Engineer: The target is 4a-hydroxytetrahydrobiopterin dehydratase: MQWNELNNTITKTFEFNSYLDGIDFVNEVANLAEQENHHPDIEIVYCKVTISLTTHDVGGLTDKDYKLAKLIDDLNI

The starting nanobody, numbered sequentially along its chain: DVQLQESGGGLVQAGGSLRLSCAASGSISDLLAMGWWRQAPGKEREFVARIVLGAFTRLADSVKGRFTISIDSAENTLALQMNRLKPEDTAVYYCFAMDFDKYWGQGTQVTVSS

Backbone model:
């Protein structure tokens, strides 16, 4: 599944077999975001985790958004 | 370009333990995550364990309570401690690492006899 680009934001939903697997993924993403000093919006609805990225300073998408999206994809291979 | 080399595989009886190691050619502190995947004959490669460097570890459900992933900073190695091994744990175990690129080891065979 690819990242969906809409309104200067890229978004992807990840689905997990259990609620706690989704929470583990969120913690992995959070630690990666801290290392990269670039933080996504994260929404958890049951076993689905939706990650949204944008660069607020610019009011749109930058290389930081695409870089973190790639790292998140590579993490969840 | 990080080079990864696994060691510690072998033959073990069910209920036994093995400790796998993965040596990295560059400093592990320059990486974002490391982990272990495995592939049994005729099956897809599957996730076993991962550590996002900075503190968070994650284990596959099938190995929770039996396997532990850790980093030895002094030895610059990733380890996988495997306890209470089962025949279904038989596979080639691959070390994985990532920064912006992905790196894979060559694999080490683990065989668990009943």
């Amino acid at each position: 599944m690819q990242w969906n680009e809409l309104n200067n934001t890229i978004t992807k939903t990840f689905e997990f077999n259990s609620y706690l697997d989704g929470i583990d993924f969120v913690n992995e993403v959070a630690n990666l975001a801290e290392q990269e000093n670039h933080h996504p919006d994260i929404e958890i609805v049951y076993c689905k985790v939706t990650i949204s990225l944008t660069t607020h300073d610019v009011g749109g998408l930058t290389d930081k958004d695409y870089k973190l999206a790639k790292l998140i994809d590579d993490l969840n291979i | 370009d990080v080079q990864l080399q696994e060691s510690g595989g072998g033959l073990v009886q069910a209920g036994g333990s093995l400790r796998l190691s993965c040596a990295a050619s560059g400093s592990i502190s320059d990486l974002l995550a490391m982990g272990w995947w495995r592939q049994a004959p005729g099956k897809e490669r599957e996730f076993v364990a991962r550590i996002v460097l900075g503190a968070f570890t994650r284990l596959a459900d099938s190995v929770k309570g039996r396997f532990t992933i850790s980093i030895d900073s002094a030895e610059n190695t990733l380890a996988l401690q495997m306890n209470r091994l089962k025949p279904e744990d038989t596979a080639v175990y691959y070390c994985f690492a990532m920064d912006f690129d992905k790196y894979w080891g060559q694999g080490t065979q683990v065989t668990v006899s009943s």

Analyst: Every structure and outcome here reflects a model's prediction of the interface rather than a laboratory measurement.

Engineer: With the start as the reference, what do the binder changes L32F, L53M, G54R and D99F do across the three CDR loops?

Analyst: The variant ranks far lower. Binder Leu32 originally rests against target Gln35 and Leu71, and binder Leu53 hydrogen-bonds to that glutamine through its backbone. The variant cannot be placed reliably, so the cause is unclear.

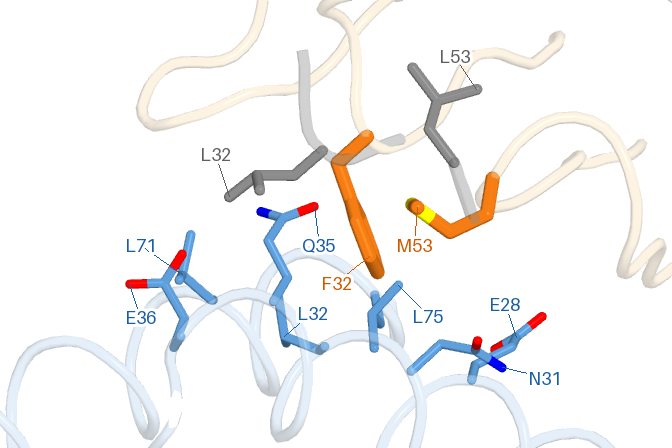
L32F and L53M, with old side chains gray, new ones orange, and target residues including Gln35 and Leu71 blue. These views use one predicted model apiece and draw its polar contacts as dashes; the text follows the consensus of the predictions, so the two can differ.

Engineer: What about R50N and R58N in CDR2, with F100W in CDR3?

Analyst: Predicted affinity falls sharply, and no dependable binding arrangement emerges. Both arginines form salt bridges with target Glu28 in the reference. Short, neutral asparagine cannot, which may contribute.

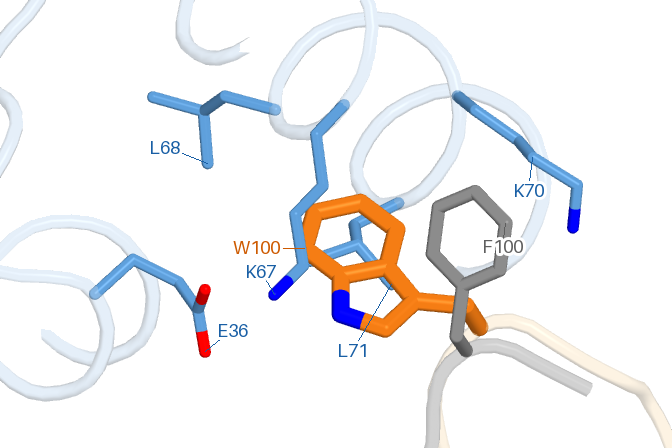
F100W overlaid on the earlier pose, near target Lys67, Lys70 and Leu71.

Engineer: And L53A and F56Y in CDR2, with F100T in CDR3?

Analyst: This step ranks higher and becomes the reference. Binder Tyr56 keeps the ring packing and adds a hydrogen bond to target Asp24, though binder Lys64 loses its salt bridge there. Binder Ala53 trades the bond to target Gln35 for contact with Asn31. Binder Thr100 gives up phenylalanine's packing but retains the backbone bond to target Lys70.

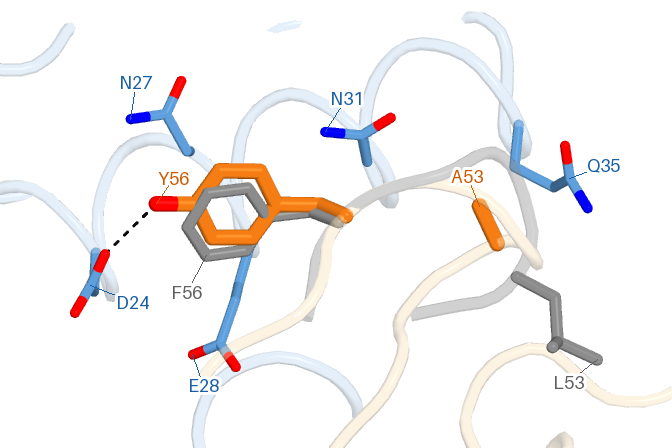
F56Y and L53A beside target Asp24, Asn31 and Gln35.

Engineer: How do A55G and Y56R in CDR2 fare alongside M98A and T100L in CDR3?

Analyst: They are predicted to diminish binding greatly. They remove the tyrosine ring and the methionine that lies against target Leu71, Asp74 and Leu75. Lost packing is plausible, but the new geometry is uncertain.

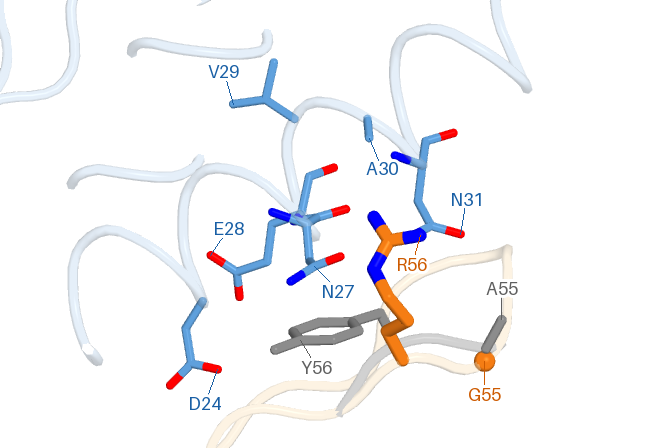
Y56R and A55G overlaid on the earlier pose, near target Asp24, Glu28 and Asn31.

Engineer: Suppose each loop takes one change: A33T, R50E and K102S.

Analyst: That is far inferior by the score, with no trustworthy placement. Binder Arg50 and Lys102 pair with target Glu28 and Asp74 in the reference. Both positive charges go, and the new glutamate may repel target Glu28.

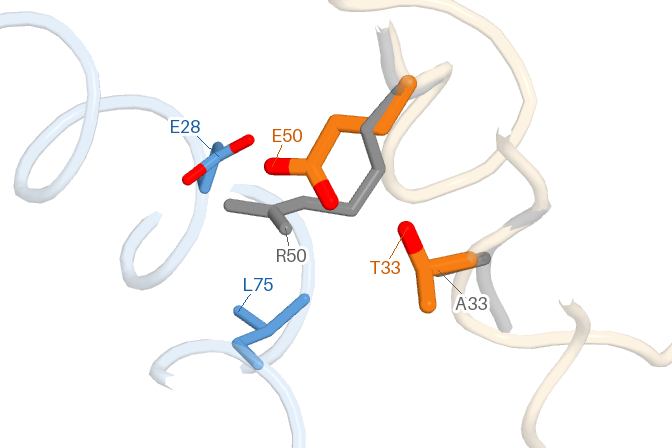
R50E and A33T overlaid on the earlier pose, with target Glu28 and Leu75.

Engineer: What comes of L32A and A33I in CDR1, with M98S and D99G in CDR3?

Analyst: Predicted affinity rises sharply, making this the reference. Where alanine only grazes target Leu75, binder Ile33 reaches target Leu71, Asp74 and Leu75. Binder Ala32 keeps target Leu71 but lets go of Gln35. Binder Ser98 hydrogen-bonds to target Lys70 and Asp74, and the backbone bond to that lysine shifts from binder Thr100 to Gly99. Isoleucine may take over methionine's hydrophobic role while serine serves the charged groups, but no change is isolated.

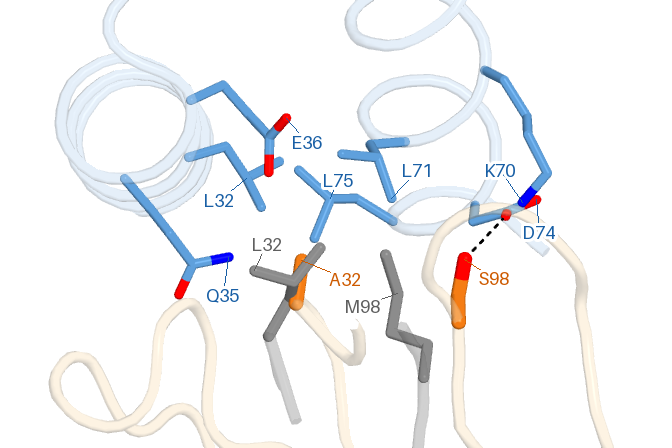
M98S and L32A among target Gln35, Lys70, Leu71 and Asp74.

Engineer: Next come I33V, Y56R and D101Q, one per loop.

Analyst: The result ranks lower. The shorter binder Val33 touches target Leu32 and Leu75 but misses Leu71 and Asp74. Binder Arg56 only brushes target Asp24, without tyrosine's bond or packing. Binder position 101 stays marginal.

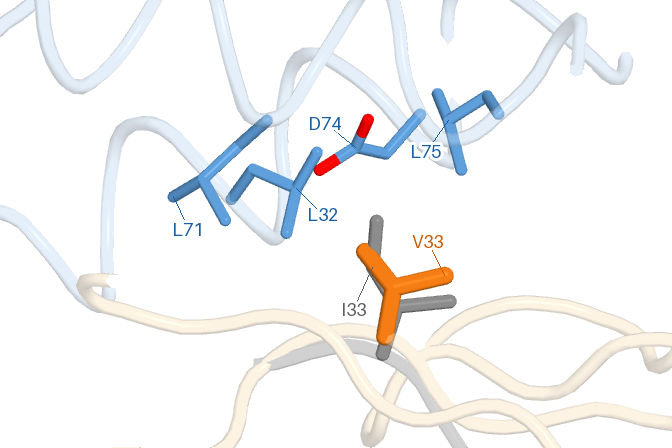
I33V with target Leu32, Leu71, Asp74 and Leu75.

Engineer: How about M34L in CDR1, with T100D and K102S in CDR3?

Analyst: Together they are predicted to boost binding, and all three enter the reference. Binder Asp100 turns a faint contact into a salt bridge with target Lys67. Binder Ser102 replaces the salt bridge to target Asp74 with hydrogen bonds to both Lys70 and Asp74. A more negative loop plausibly suits these target lysines. Binder position 34 has no consistent contact either way.

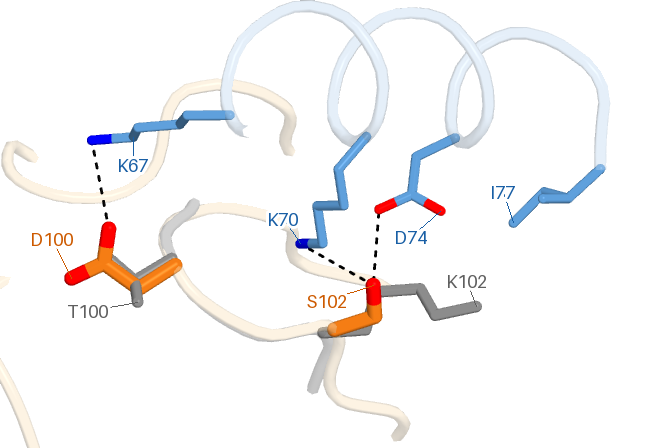
K102S and T100D near target Lys67, Lys70 and Asp74.

Engineer: What follows from I33G, A53M and D101Q, again across the loops?

Analyst: Predicted affinity falls steeply. Lacking a side chain, binder Gly33 abandons target Leu32, Leu71, Asp74 and Leu75. Binder Gln101 loses the backbone bond that the reference's aspartate now makes to target Lys70. Binder Met53 keeps alanine's partners, so the other changes look likelier causes.

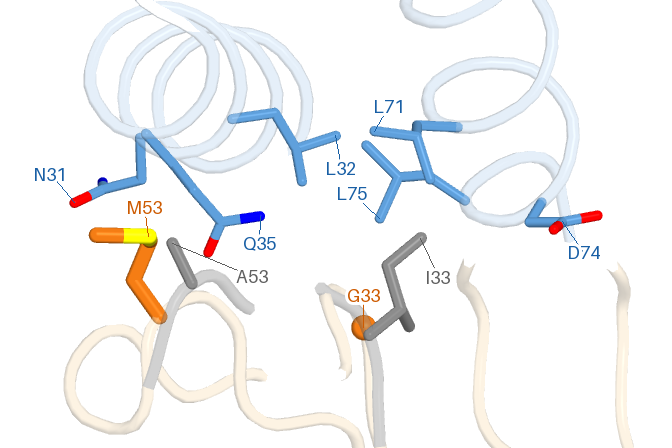
A53M and I33G with target Asn31, Gln35, Leu71 and Leu75.

Engineer: And A53I and G54N in CDR2, plus F96Y in CDR3?

Analyst: This ranks far lower. Binder Ile53 shifts from target Asn31 to Leu32, binder Asn54 finds no regular partner, and binder Tyr96 adds a hydrogen bond to target Asp74. Binder Tyr56 also loses target Asn31, and binder Asp61 nears the like-charged target Asp21, suggesting a less favorable seating.

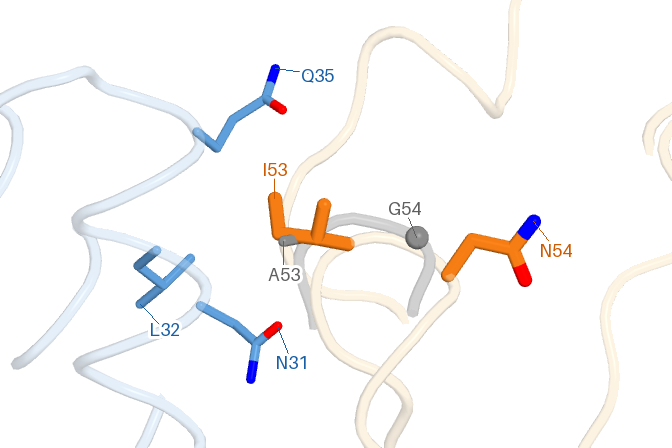
A53I and G54N beside target Asn31, Leu32 and Gln35.

Engineer: What of I28V and L31M in CDR1, with A55V and T57I in CDR2?

Analyst: The ranking is about level, so the reference stands. Binder position 55 skims target Asn31 before and after, and the others make no lasting contact.

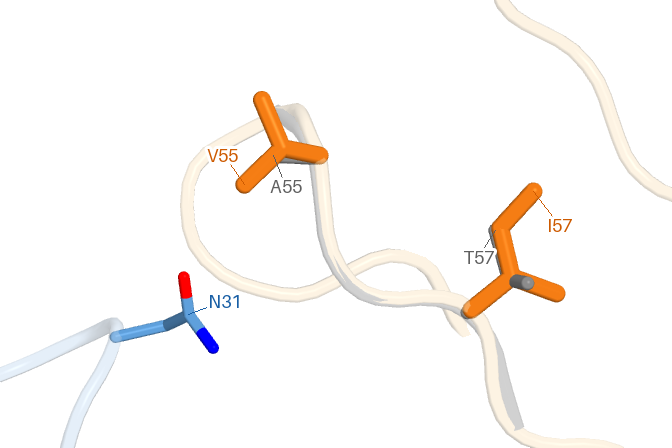
A55V and T57I with target Asn31.

Engineer: Take A53V and Y56D in CDR2, with D100E and S102G in CDR3.

Analyst: By the score, that is much inferior. Binder Asp56 loses tyrosine's contacts, perhaps repelled by target Asp24 and Glu28, and binder Gly102 loses serine's hydrogen bonds. Binder Glu100 still pairs with target Lys67, while binder Val53 makes a backbone bond to target Gln35.

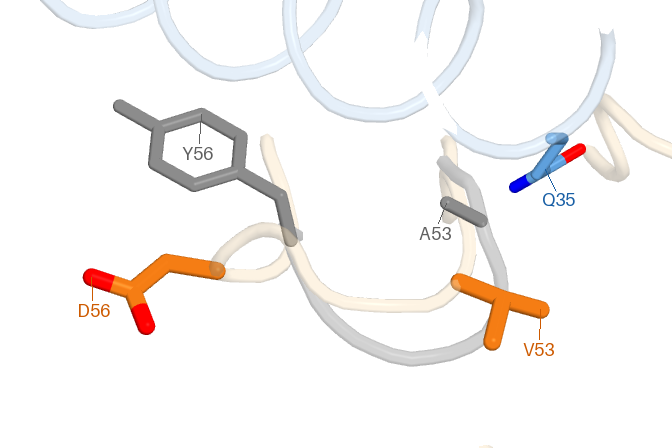
Y56D and A53V near target Gln35, with the old binder overlaid on the new pose.

Engineer: How does a step with I33Q, V52Y and F96N, one in each loop, compare?

Analyst: It is predicted to diminish binding substantially. Binder Gln33 bonds to the backbone of target Leu71 but sheds most of isoleucine's packing. Binder Asn96 and framework Trp37 both lose target Ile77. Binder Tyr52 gains a hydrogen bond to target Glu28, yet the new bonds apparently cannot replace the hydrophobic contact.

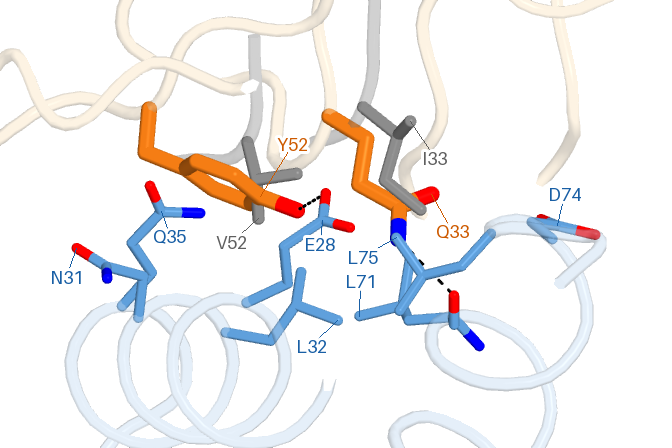
V52Y and I33Q among target Glu28, Leu32, Leu71 and Leu75.

Engineer: What about A32R in CDR1, R58K in CDR2 and D100V in CDR3?

Analyst: Predicted affinity hardly moves, and the reference stays. Binder Arg32 gains a salt bridge to target Glu36 but approaches the target's positive Lys67. Binder Lys58 bridges to target Asp24 instead of Glu28. Binder Val100 merely rests against target Lys67, whose salt bridge passes to binder Asp30. Gains and losses may cancel.

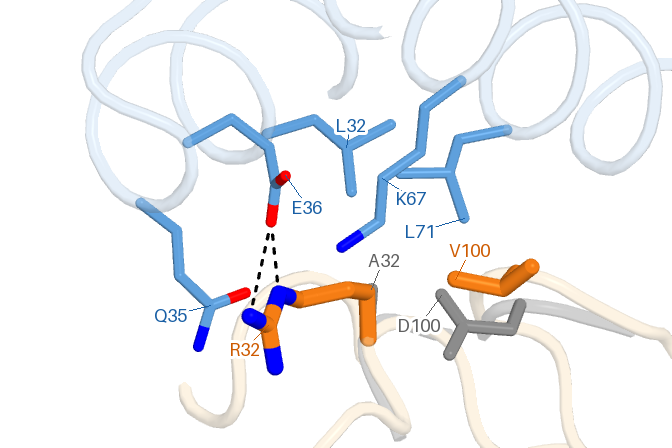
A32R and D100V near target Glu36, Lys67 and Leu71.

Engineer: And if A32R comes with R58Y, plus S98V and S102N in CDR3?

Analyst: Then the design ranks far lower. Binder Arg32 again pairs with target Glu36, while binder Tyr58 exchanges the salt bridge to target Glu28 for a hydrogen bond to Asp21. Both serines' bonds to target Lys70 and Asp74 vanish, as does the backbone bond from binder Gly99. These polar losses probably matter.

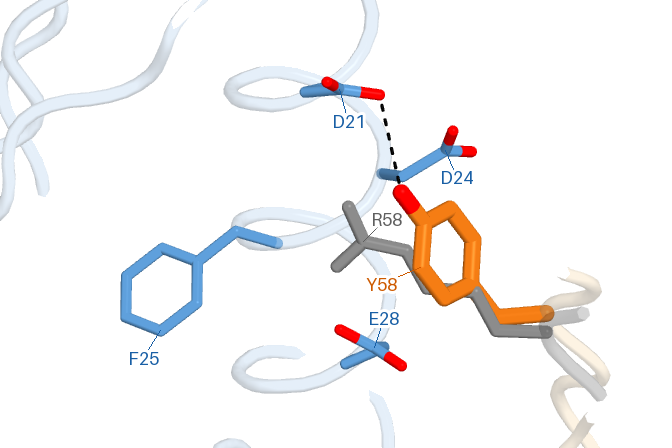
R58Y with target Asp21, Asp24, Phe25 and Glu28.

Engineer: Consider G54A and R58F in CDR2, with S98T in CDR3.

Analyst: Predicted affinity falls a long way. Phenylalanine cannot keep arginine's salt bridge to target Glu28, and threonine's extra methyl might crowd the serine site by target Lys70 and Asp74. Without a credible modelled complex, that remains conjecture.

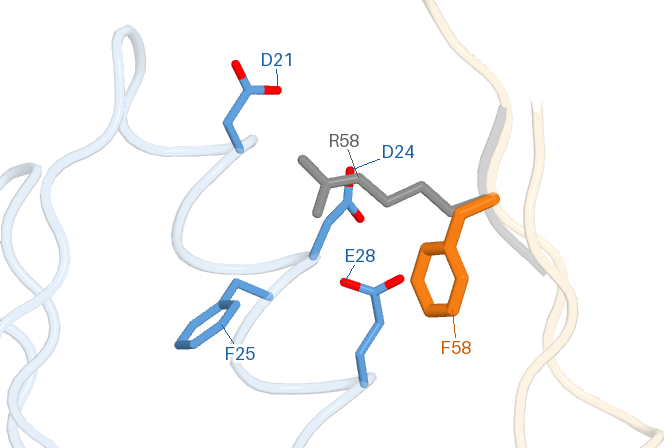
R58F overlaid on the earlier pose, near target Asp24 and Glu28.

Engineer: What do L31F and A32G in CDR1 do with D100T in CDR3?

Analyst: They roughly tie with the reference, which is retained. Binder Phe31 only grazes target Gln35, binder Gly32 leaves target Leu71, and binder Thr100 loses the salt bridge to target Lys67. Those lost contacts seem dispensable here.

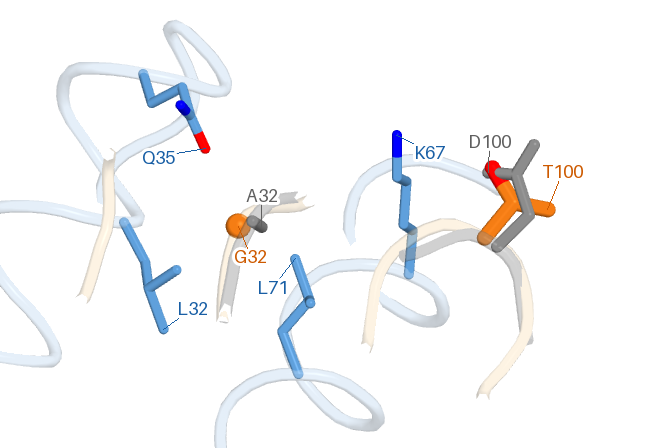
A32G and D100T with target Leu32, Gln35, Lys67 and Leu71.

Engineer: How about R58Y in CDR2, with F96K and D101W in CDR3?

Analyst: That combination is far inferior by the score. Binder Tyr58 still lies against target Asp24 and Glu28, but without a salt bridge. Binder Lys96 and framework Trp104 lose target Ile77, while binder Trp101 preserves the backbone bond to target Lys70. Lost charge pairing and lost packing could both contribute.

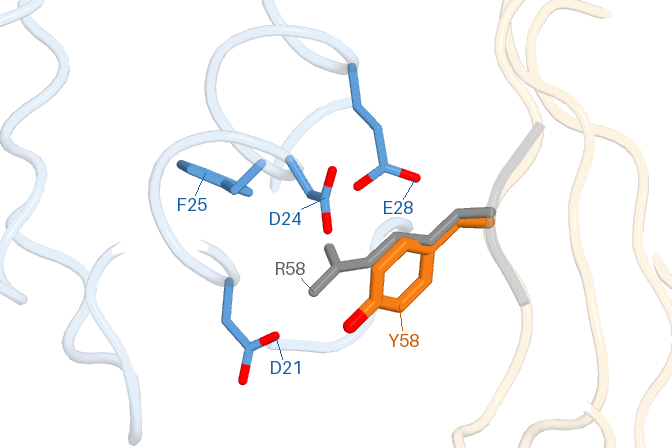
R58Y beside target Asp21, Asp24, Phe25 and Glu28.

Engineer: And G54E and Y56Q in CDR2, with S98W and D101Q in CDR3?

Analyst: They are predicted to diminish binding severely. The ring against target Asn27, Glu28 and Asn31 goes, and bulky tryptophan may not fit where serine bonds to target Lys70 and Asp74. The variant's placement is too uncertain to confirm either explanation.

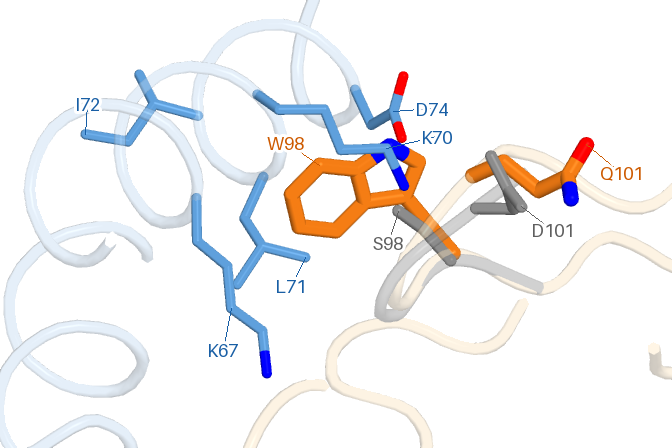
S98W and D101Q overlaid on the earlier pose, near target Lys70, Leu71 and Asp74.

Engineer: Which design ranks highest overall?

Analyst: The one carrying L32A, A33I, M34L, L53A, F56Y, M98S, D99G, F100D and K102S ranks far higher than the start, with a confidently predicted interface.

Its sequence: DVQLQESGGGLVQAGGSLRLSCAASGSISDLAILGWWRQAPGKEREFVARIVAGAYTRLADSVKGRFTISIDSAENTLALQMNRLKPEDTAVYYCFASGDDSYWGQGTQVTVSS

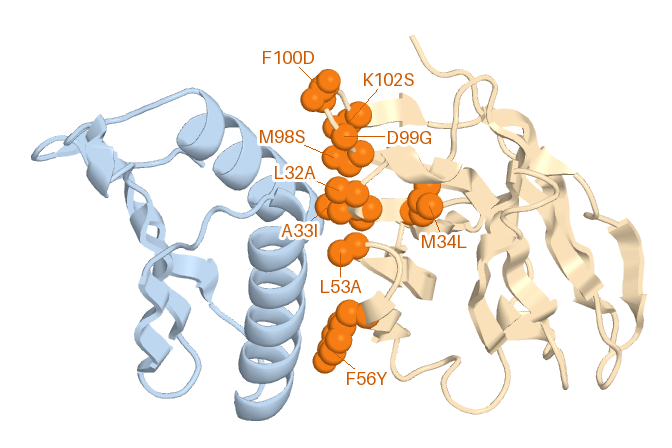
The final complex, with the target pale blue, the binder pale orange, and side chains that differ from the start as orange spheres.

Engineer: What does this target want from a binder?

Analyst: The changes come in groups, so individual roles are inferred. The predictions favor hydrophobic packing in two places: binder Ile33 against target Leu32, Leu71 and Leu75, and binder Phe96, Trp37 and Trp104 around target Ile77.

Along the target's acidic helix, bearing Asp24 and Glu28, they favor binder Arg50, arginine or lysine at 58, and tyrosine at 56 for both packing and hydrogen bonding. Facing target Lys70 and Asp74, they favor small hydroxyl side chains at binder 98 and 102, supported by backbone bonds from 99 and 101. Binder positions 32 and 100 appear more tolerant.

The predictions argue against shrinking binder Ile33 or making it polar, removing the positive charge at 50 or 58, replacing Tyr56 or Phe96, and enlarging Ser98.